A leucine on an exposed strand lay at the heart of this site, its backbone open to strand pairing and its side chain part of a hydrophobic patch beside a helix. The target was an Lrp/AsnC family transcriptional regulator from Thermodesulfobacteriota.

Target sequence: MKKADKPLDRTDCEIISLLQQDGRISNIDIAKKTNISEGTVRSRLSRLIKNEIIQIVAVSNPIKLGFTIVGHLRIHTEPAFTDEIARHLKTIDRLWFIVATTGGNTGIDAEFIAKDLEEFNEAILDKINRIKGVIKVETTLTLEFLKRKYDWGTANSEG

Starting minibinder: MTERREYRVRIEGRDFPVEIEFGEDADGNRYLTMLNPAGGSDEARLANRAAMKVLREVYEEYRQ

A model of the two together, with the target as the first chain:
């Protein structure tokens, strides 16, 4: 019987840290740096991806891809509708990041991209404003990215 | 480091206040924030039109 939710060990953390520095690092180079076989690296990577512990993708600057309107939404919801609202938000293609929050002010945080303000209004804001249970939307536009890094290691990484 | 500005916009014979907050986050990213009331009421719809009208003007100015 396989255990599907095995905790991360030191080798897993080393592999993750290397990939955070260079997502194009080869399995051979990972094996050399971690002193394990390439077959073990491949097996570990497969599990990390399958269990959604990591995702290996290109990260781009949306502004340089032509999305001139980038930002974040704080969506204030009536608590009874939060789950239904979240399901609806997942269908809006221009929302690329969606999280539910807890605490005193219940809501949903989302991040968006759009070509221009017209697309933002029509494809994002107007759709959200029509969802039952949405009280108000706080829109924050990002004017300039000064830092975007994903190389934070793991909780057990050496500081 | 935030600055709030209030604008007044006339839509269909009514005045709507629109508040825009300008600021900088902990990483130095500059931003602007506005609020949009939601729901299907005519009041919310007109308030959102007012907000978008201000956003279009302010965004162009602030980008310069």
């Amino acid at each position: 019987m396989k255990k599907a939710d095995k905790p991360l060990d030191r080798t897993d953390c080393e592999i993750i840290s290397l990939l955070q520095q260079d997502g194009r690092i080869s399995n051979i180079d990972i094996a050399k740096k971690t002193n394990i076989s390439e077959g073990t690296v491949r097996s570990r990577l497969s599990r990390l991806i399958k269990n959604e512990i990591i995702q290996i993708v290109a990260v781009s600057n949306p502004i340089k891809l032509g999305f001139t309107i980038v930002g974040h939404l704080r969506i204030h919801t009536e608590p009874a509708f939060t789950d239904e609202i979240a399901r609806h938000l997942k269908t809006i293609d221009r929302l690329w990041f969606i999280v539910a929050t807890t605490g005193g002010n219940t809501g949903i945080d989302a991040e968006f991209i759009a070509k221009d303000l017209e697309e933002f209004n029509e494809a994002i804001l107007d759709k959200i404003n029509r969802i039952k249970g949405v009280i108000k939307v706080e829109t924050t536009l990002t004017l300039e990215f000064l830092k975007r890094k994903y190389d934070w290691g793991t909780a057990n990484s050496e500081g | 480091m935030t600055e709030r500005r209030e604008y007044r916009v006339r839509i269909e014979g009514r005045d709507f206040p629109v508040e825009i907050e300008f600021g900088e986050d902990a990483d130095g990213n500059r931003y602007l924030t506005m609020l949009n009331p939601a729901g299907g009421s005519d009041e919310a719809r007109l308030a959102n039109r007012a907000a978008m009208k201000v956003l279009r003007e302010v965004y162009e100015e602030y980008r310069q």

Below, residues numbered up to 64 belong to the binder, and higher numbers to the target. That leucine was Leu141. The binder's third strand paired with the target from Val137 to Leu143, while its helix covered Leu117 and Leu141. All structures and effects on binding were computed, and none was measured. Each design was made from, and compared with, the best so far, called the template.

The first design was T33S+L35S+N36L. On the pairing strand, Thr33 hydrogen-bonded to Thr140, Thr33 and Leu35 touched Glu138, and Asn36 lay against Leu125. Predicted binding was essentially unchanged. The serines largely let go of Glu138, while Leu36 kept the Leu125 contact and the backbone bond to Val137, suggesting that the lost contacts mattered little.

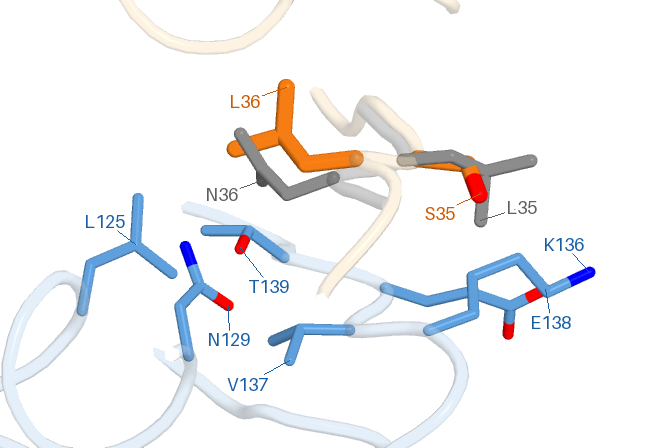
N36L and L35S near target Leu125, Val137 and Glu138, with old side chains gray, new ones orange and target residues blue. Dashes in these pictures mark polar contacts in a single prediction; the text goes by what most predictions agree on, which may be fewer bonds.

R30L+A38V+G39N+N48Y altered Arg30, which paired with Leu143, the loop residues Ala38 and Gly39, backbone-bonded to Ile135 and Asn129 respectively, and helix residue Asn48, which grazed Asn129. The modelled interface deteriorated. No reliable pose emerged, perhaps because larger side chains crowded the loop.

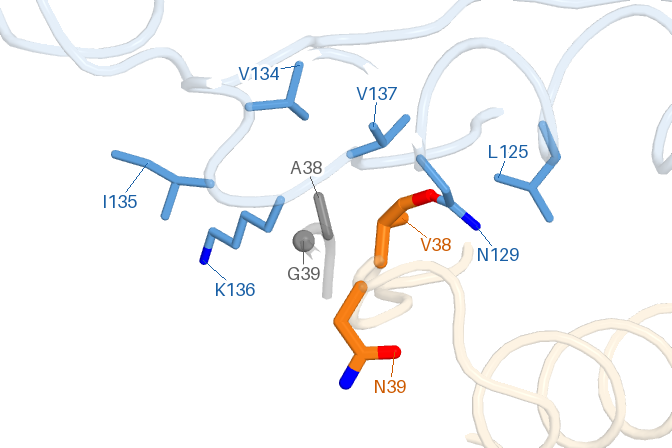
A38V and G39N beside target Asn129, Val134 and Ile135.

In G28P+M34Q+L55G, the outgoing Gly28 brushed Leu146, Met34 paired with Thr139, and helix residue Leu55 rested on Leu117 and Leu141. This design was predicted to bind worse and could not be placed with confidence. Glycine removes hydrophobic cover and weakens helices, though the proline or glutamine could also have been responsible.

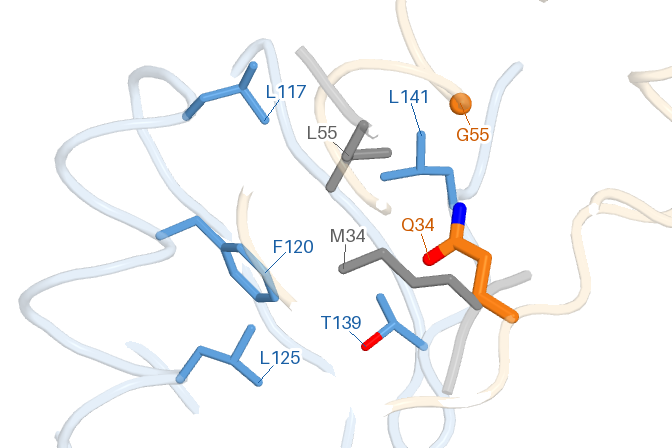
M34Q and L55G with target Leu117, Thr139 and Leu141.

E24R+A38G+M52F came next. Glu24, on the second strand, had no lasting target contact; Ala38 nestled against Asn129, Val134 and Ile135; and Met52, on the helix, touched Phe120 and Asn121. The modelled interface improved greatly, and this became the template. Gly38 kept the backbone bond to Ile135, and new ones joined Gly39 to Val134 and Gly40 to Asn129. Phe52 lay on Leu117 and Asn121, while Arg24 stayed clear of the target. A more pliable loop and an aromatic ring on the hydrophobic patch may both have helped.

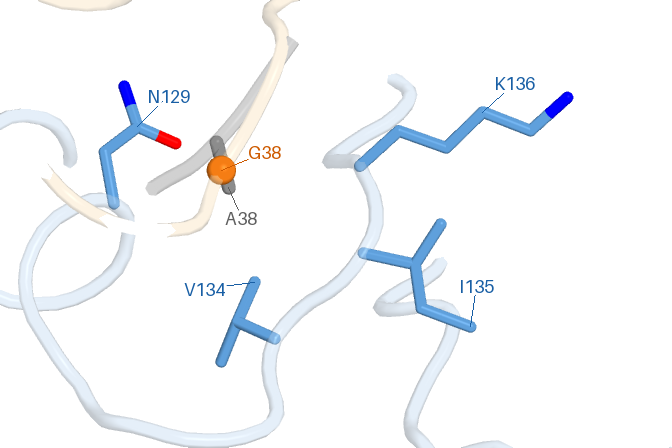
A38G next to target Asn129, Val134 and Ile135.

L32S+P37H+G38V+G39Y replaced Leu32, which both paired with and leaned on Leu141, Pro37, which skimmed Lys136, and the glycines bonded to Ile135, Val134 and Asn129. Predicted binding fell sharply, and the pose became uncertain. Serine probably left Leu141 poorly covered, and the loop may have lacked room for valine and tyrosine.

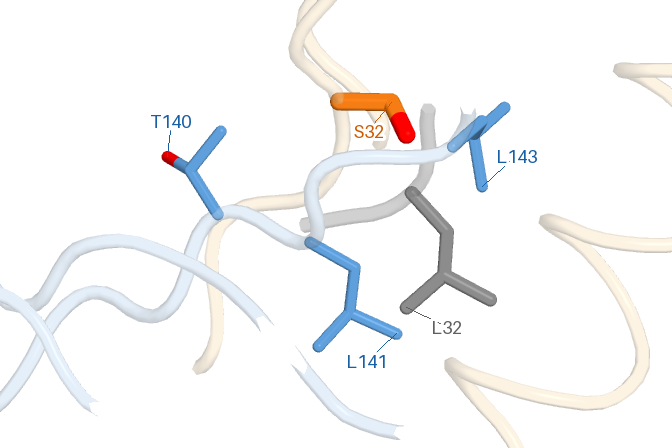
L32S opposite target Leu141 and Leu143.

M34A+N36D+Y59H involved the strand partners of Thr139 and Val137, along with Tyr59, whose ring reached from the helix to Ile69, Leu117, Leu141 and Leu143. The design was predicted to bind much worse. Without a dependable pose the cause was unclear, but alanine and histidine offer less hydrophobic surface, and aspartate would put a charge near Leu125.

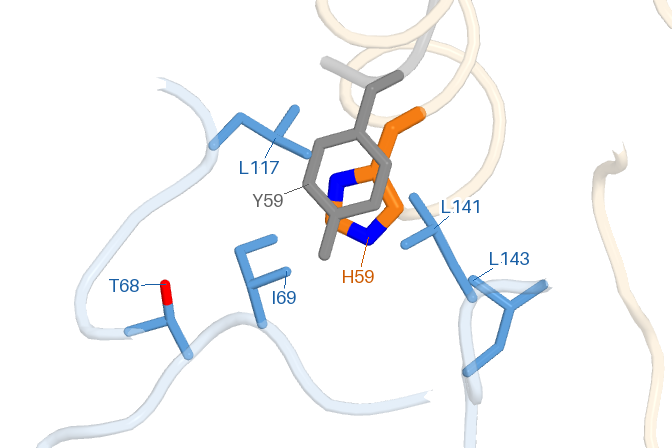
Y59H among target Ile69, Leu117, Leu141 and Leu143.

With L32Y+G38Q+G39D+F52Y, the mutations fell on Leu32 at Leu141, the glycines along Ile135 and Asn129, and Phe52 at Leu117 and Asn121. The modelled interface deteriorated severely, leaving no trustworthy pose. Bulk in the loop was again a plausible cause, as were hydroxyl groups near the leucines.

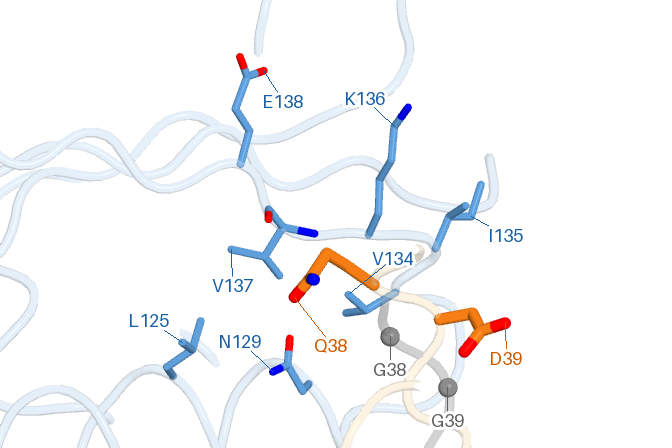
G38Q and G39D, laid onto the template's pose, near target Asn129, Val134 and Ile135.

L35D+N36T+P37V rewrote the end of the pairing strand, where Leu35 touched Glu138, Asn36 touched Leu125, and Pro37 made only glancing contact. Predicted binding improved, and the mutations were carried forward. Asp35 formed a salt bridge with Lys136, despite sitting close to the like-charged Glu138. Thr36 hydrogen-bonded to Asn129 and stayed paired with Val137, while Val37 remained peripheral. These polar contacts, and perhaps the strand preference of threonine and valine, apparently outweighed the loss of the Gly39–Val134 and Gly40–Asn129 bonds.

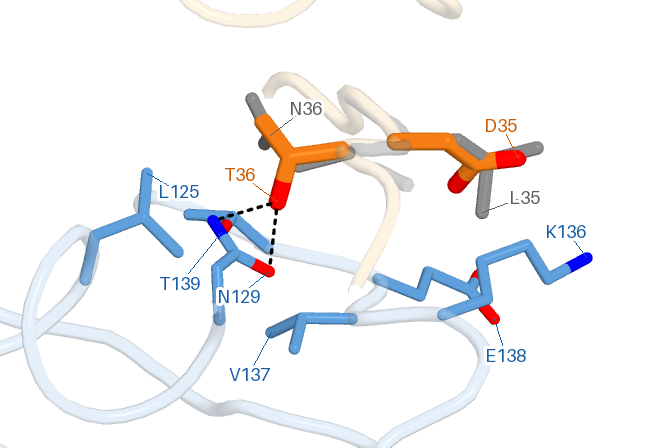
N36T and L35D facing target Asn129, Lys136 and Glu138.

R30M+Y31F+D35Y changed Arg30 at Leu143, Tyr31 at Thr140, and Asp35 at Lys136. The result was predicted to bind worse. Phe31 still touched Thr140, but Met30 met Leu143 without the backbone bond, and Tyr35 lay on Lys136 and Glu138 with no salt bridge. Either lost polar contact could explain the decline.

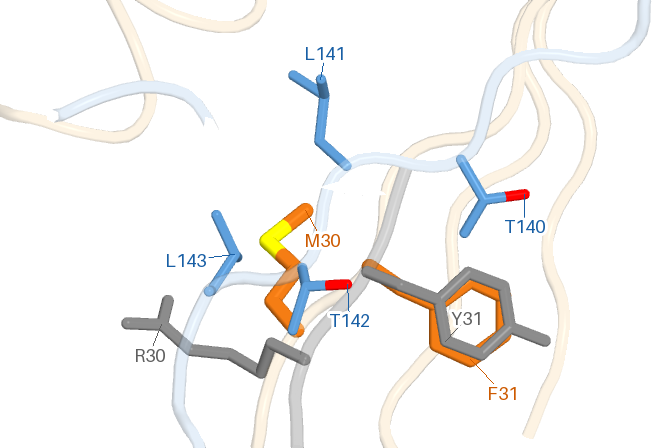
R30M and Y31F along target Thr140 and Leu143.

N29D+T36I+L55M+R56W spanned strand and helix. Asn29 had touched Leu146, Thr36 had bonded to Asn129, Leu55 had covered Leu117 and Leu141, and Arg56 had lain on Leu117 while forming a salt bridge with Glu118. The modelled interface deteriorated markedly, and no convincing pose was found. Isoleucine cannot supply threonine's side-chain hydrogen bond, nor tryptophan arginine's charge, and both losses may have counted.

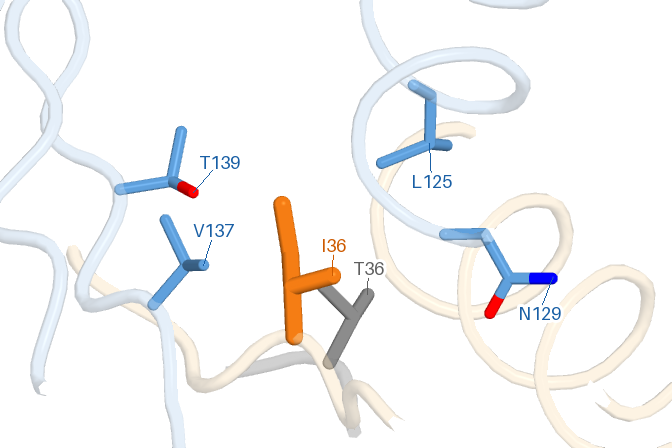
T36I near target Leu125, Asn129 and Val137.

R30N+L32Y+F52L exchanged the strand partners of Leu143 and Leu141, plus the ring resting on Leu117 and Asn121. Predicted binding was far worse. Asn30 and Tyr32 preserved the pairing and both touched Leu143, but Leu52 reached only Asn121. Uncovering Leu117 was a likely cost.

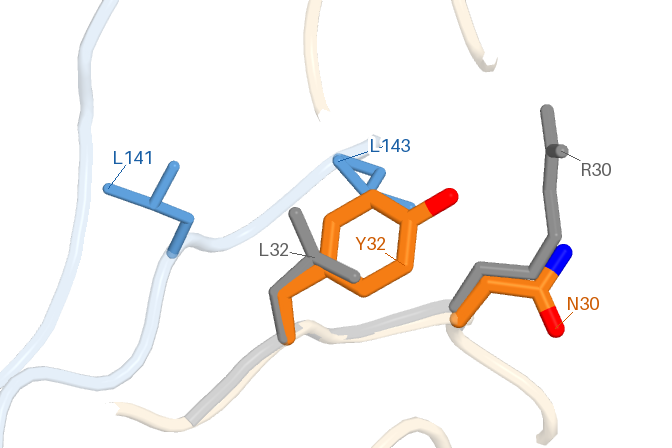
L32Y and R30N across from target Leu141 and Leu143.

L32F+F52L+R56M likewise altered Leu32 at Leu141 and Phe52 at Leu117, together with Arg56, the partner of Glu118. Here the modelled interface deteriorated steeply. Leu52 again missed Leu117, and Met56 touched it but gave up the salt bridge. Phe32 reached Leu143 while Arg30 lost its hold there, hinting that a ring at position 32 disturbed its neighbours. Binder Arg45 also came near the like-charged Arg130.

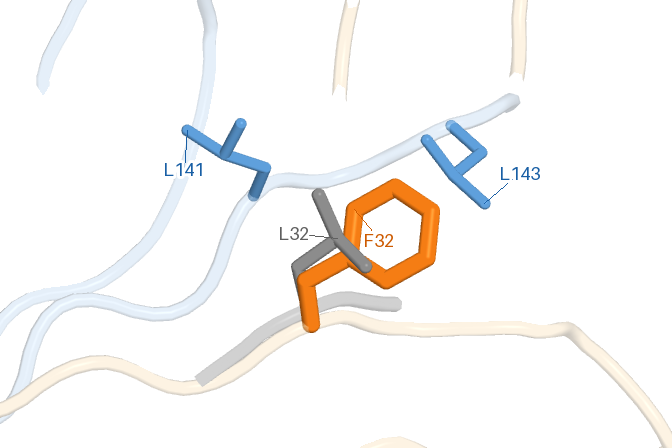
L32F beside target Leu141 and Leu143.

In M1H+G39A+R45E+Y62H, neither Met1 nor helix residue Arg45 had a persistent target contact, Gly39 was backbone-bonded to Asn129, and Tyr62 rested on Leu143. The design was predicted to bind better and became the template. Glu45 formed a salt bridge with Arg130, and Ala39 kept its backbone bond while fitting against Asn129 and Arg130. His1 stayed away from the target. His62 only grazed Leu143, which Leu32 now touched, and Asn29 no longer leaned on Leu146. The complementary charge and the snug methyl group were the likeliest contributors.

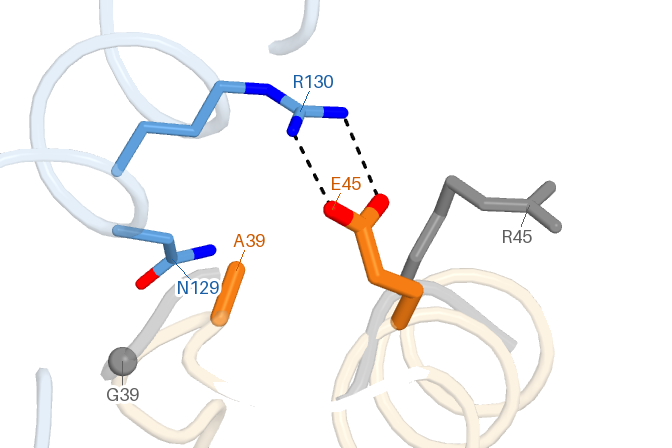
G39A and R45E with target Asn129 and Arg130.

L32M+T36L+E45Q+H62Y replaced Leu32 on Leu141 and Leu143, Thr36 at Asn129, Glu45 at Arg130, and His62 at the edge of Leu143. Predicted binding dropped a long way. Met32 kept the leucine's contacts and Tyr62 regained Leu143, but Gln45 lost Arg130, and Leu36 traded the Asn129 hydrogen bond for contact with Leu125. Asp35 also slipped off Glu138. Leu36 had been tolerated earlier in place of asparagine, so the cost probably lay in losing what threonine and glutamate had added.

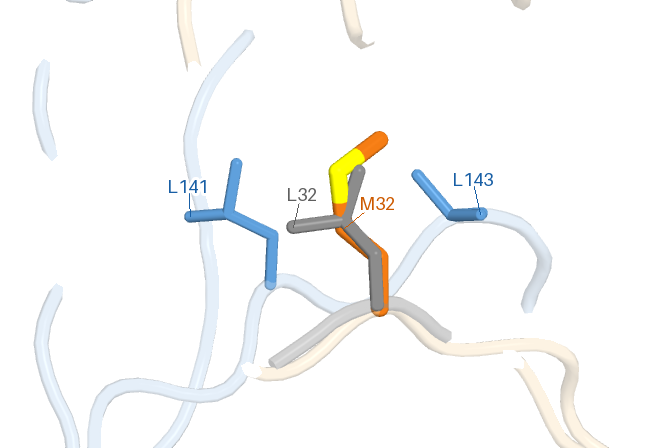
L32M against target Leu141 and Leu143.

T33S+V58A+Q64N concerned Thr33, by then only brushing Thr139 and Thr140, and Val58 and Gln64, which had no regular target contact. The modelled interface held about level, and the template was kept. Ser33 touched Thr140, the other new residues stayed clear, and a salt bridge appeared between Arg24 and Glu144 without evident benefit.

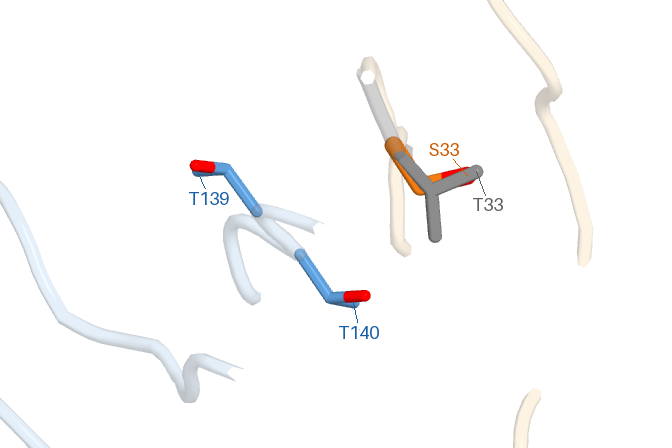
T33S near target Thr139 and Thr140.

N29W+Y31L+Y59I removed Asn29, hydrogen-bonded to the Leu146 backbone, Tyr31 on Thr140, and Tyr59, which bonded to the Thr68 backbone and covered Ile69 and the leucine patch. This design was predicted to bind far worse. Leu31 retained Thr140, but Trp29 merely skimmed Leu143, and Ile59 reached only Leu117 and Leu141. Arg30 lost Leu143 and Asp35 lost Glu138. Arg63 took over the Thr68 bond and Leu55 gained Leu117, which apparently could not make up for the tyrosine's reach and the frayed strand end.

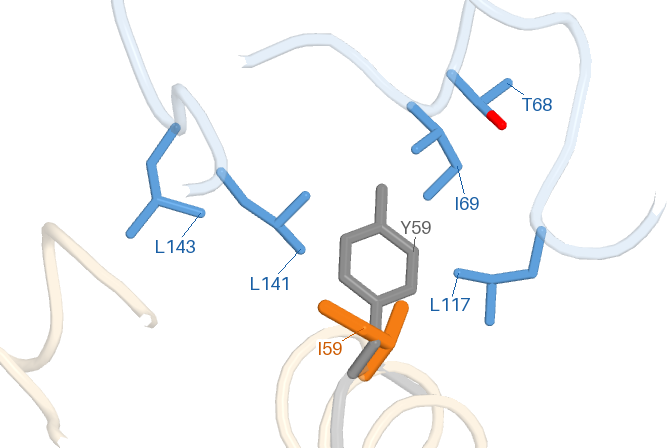
Y59I with target Thr68, Ile69, Leu117, Leu141 and Leu143.

The best design overall combined E24R+A38G+M52F, L35D+N36T+P37V and M1H+G39A+R45E+Y62H. It was predicted, with a confident pose, to bind far better than the start.

Its sequence: HTERREYRVRIEGRDFPVEIEFGRDADGNRYLTMDTVGAGSDEAELANRAAFKVLREVYEEHRQ

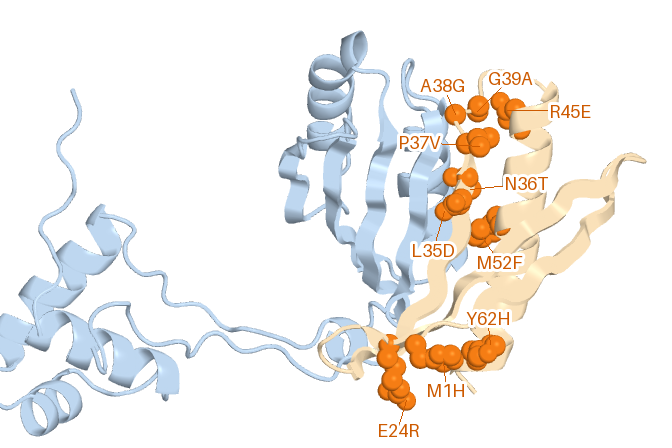
The whole final complex, with the target pale blue, the binder pale orange and side chains that differ from the start as orange spheres.

Mutations always came in groups, so individual preferences remained inferences. The predictions favored an unbroken strand pairing, through binder positions 30, 32, 34 and 36, with target Leu143, Leu141, Thr139 and Val137. Over the hydrophobic patch they favored Leu32, Phe52, Leu55 and Tyr59, the last also bonding to Thr68. Around the rim they favored polar partners: Thr36 for Asn129, Glu45 for Arg130 and Arg56 for Glu118. Asp35 sat beside Lys136, though that salt bridge was absent from the final model. The loop did best with glycine at 38 and alanine at 39, while position 33 tolerated serine. The predictions argued against larger loop side chains, rings at 32, smaller residues at 52, 55 or 59, and trading the rim's polar contacts for hydrophobic ones.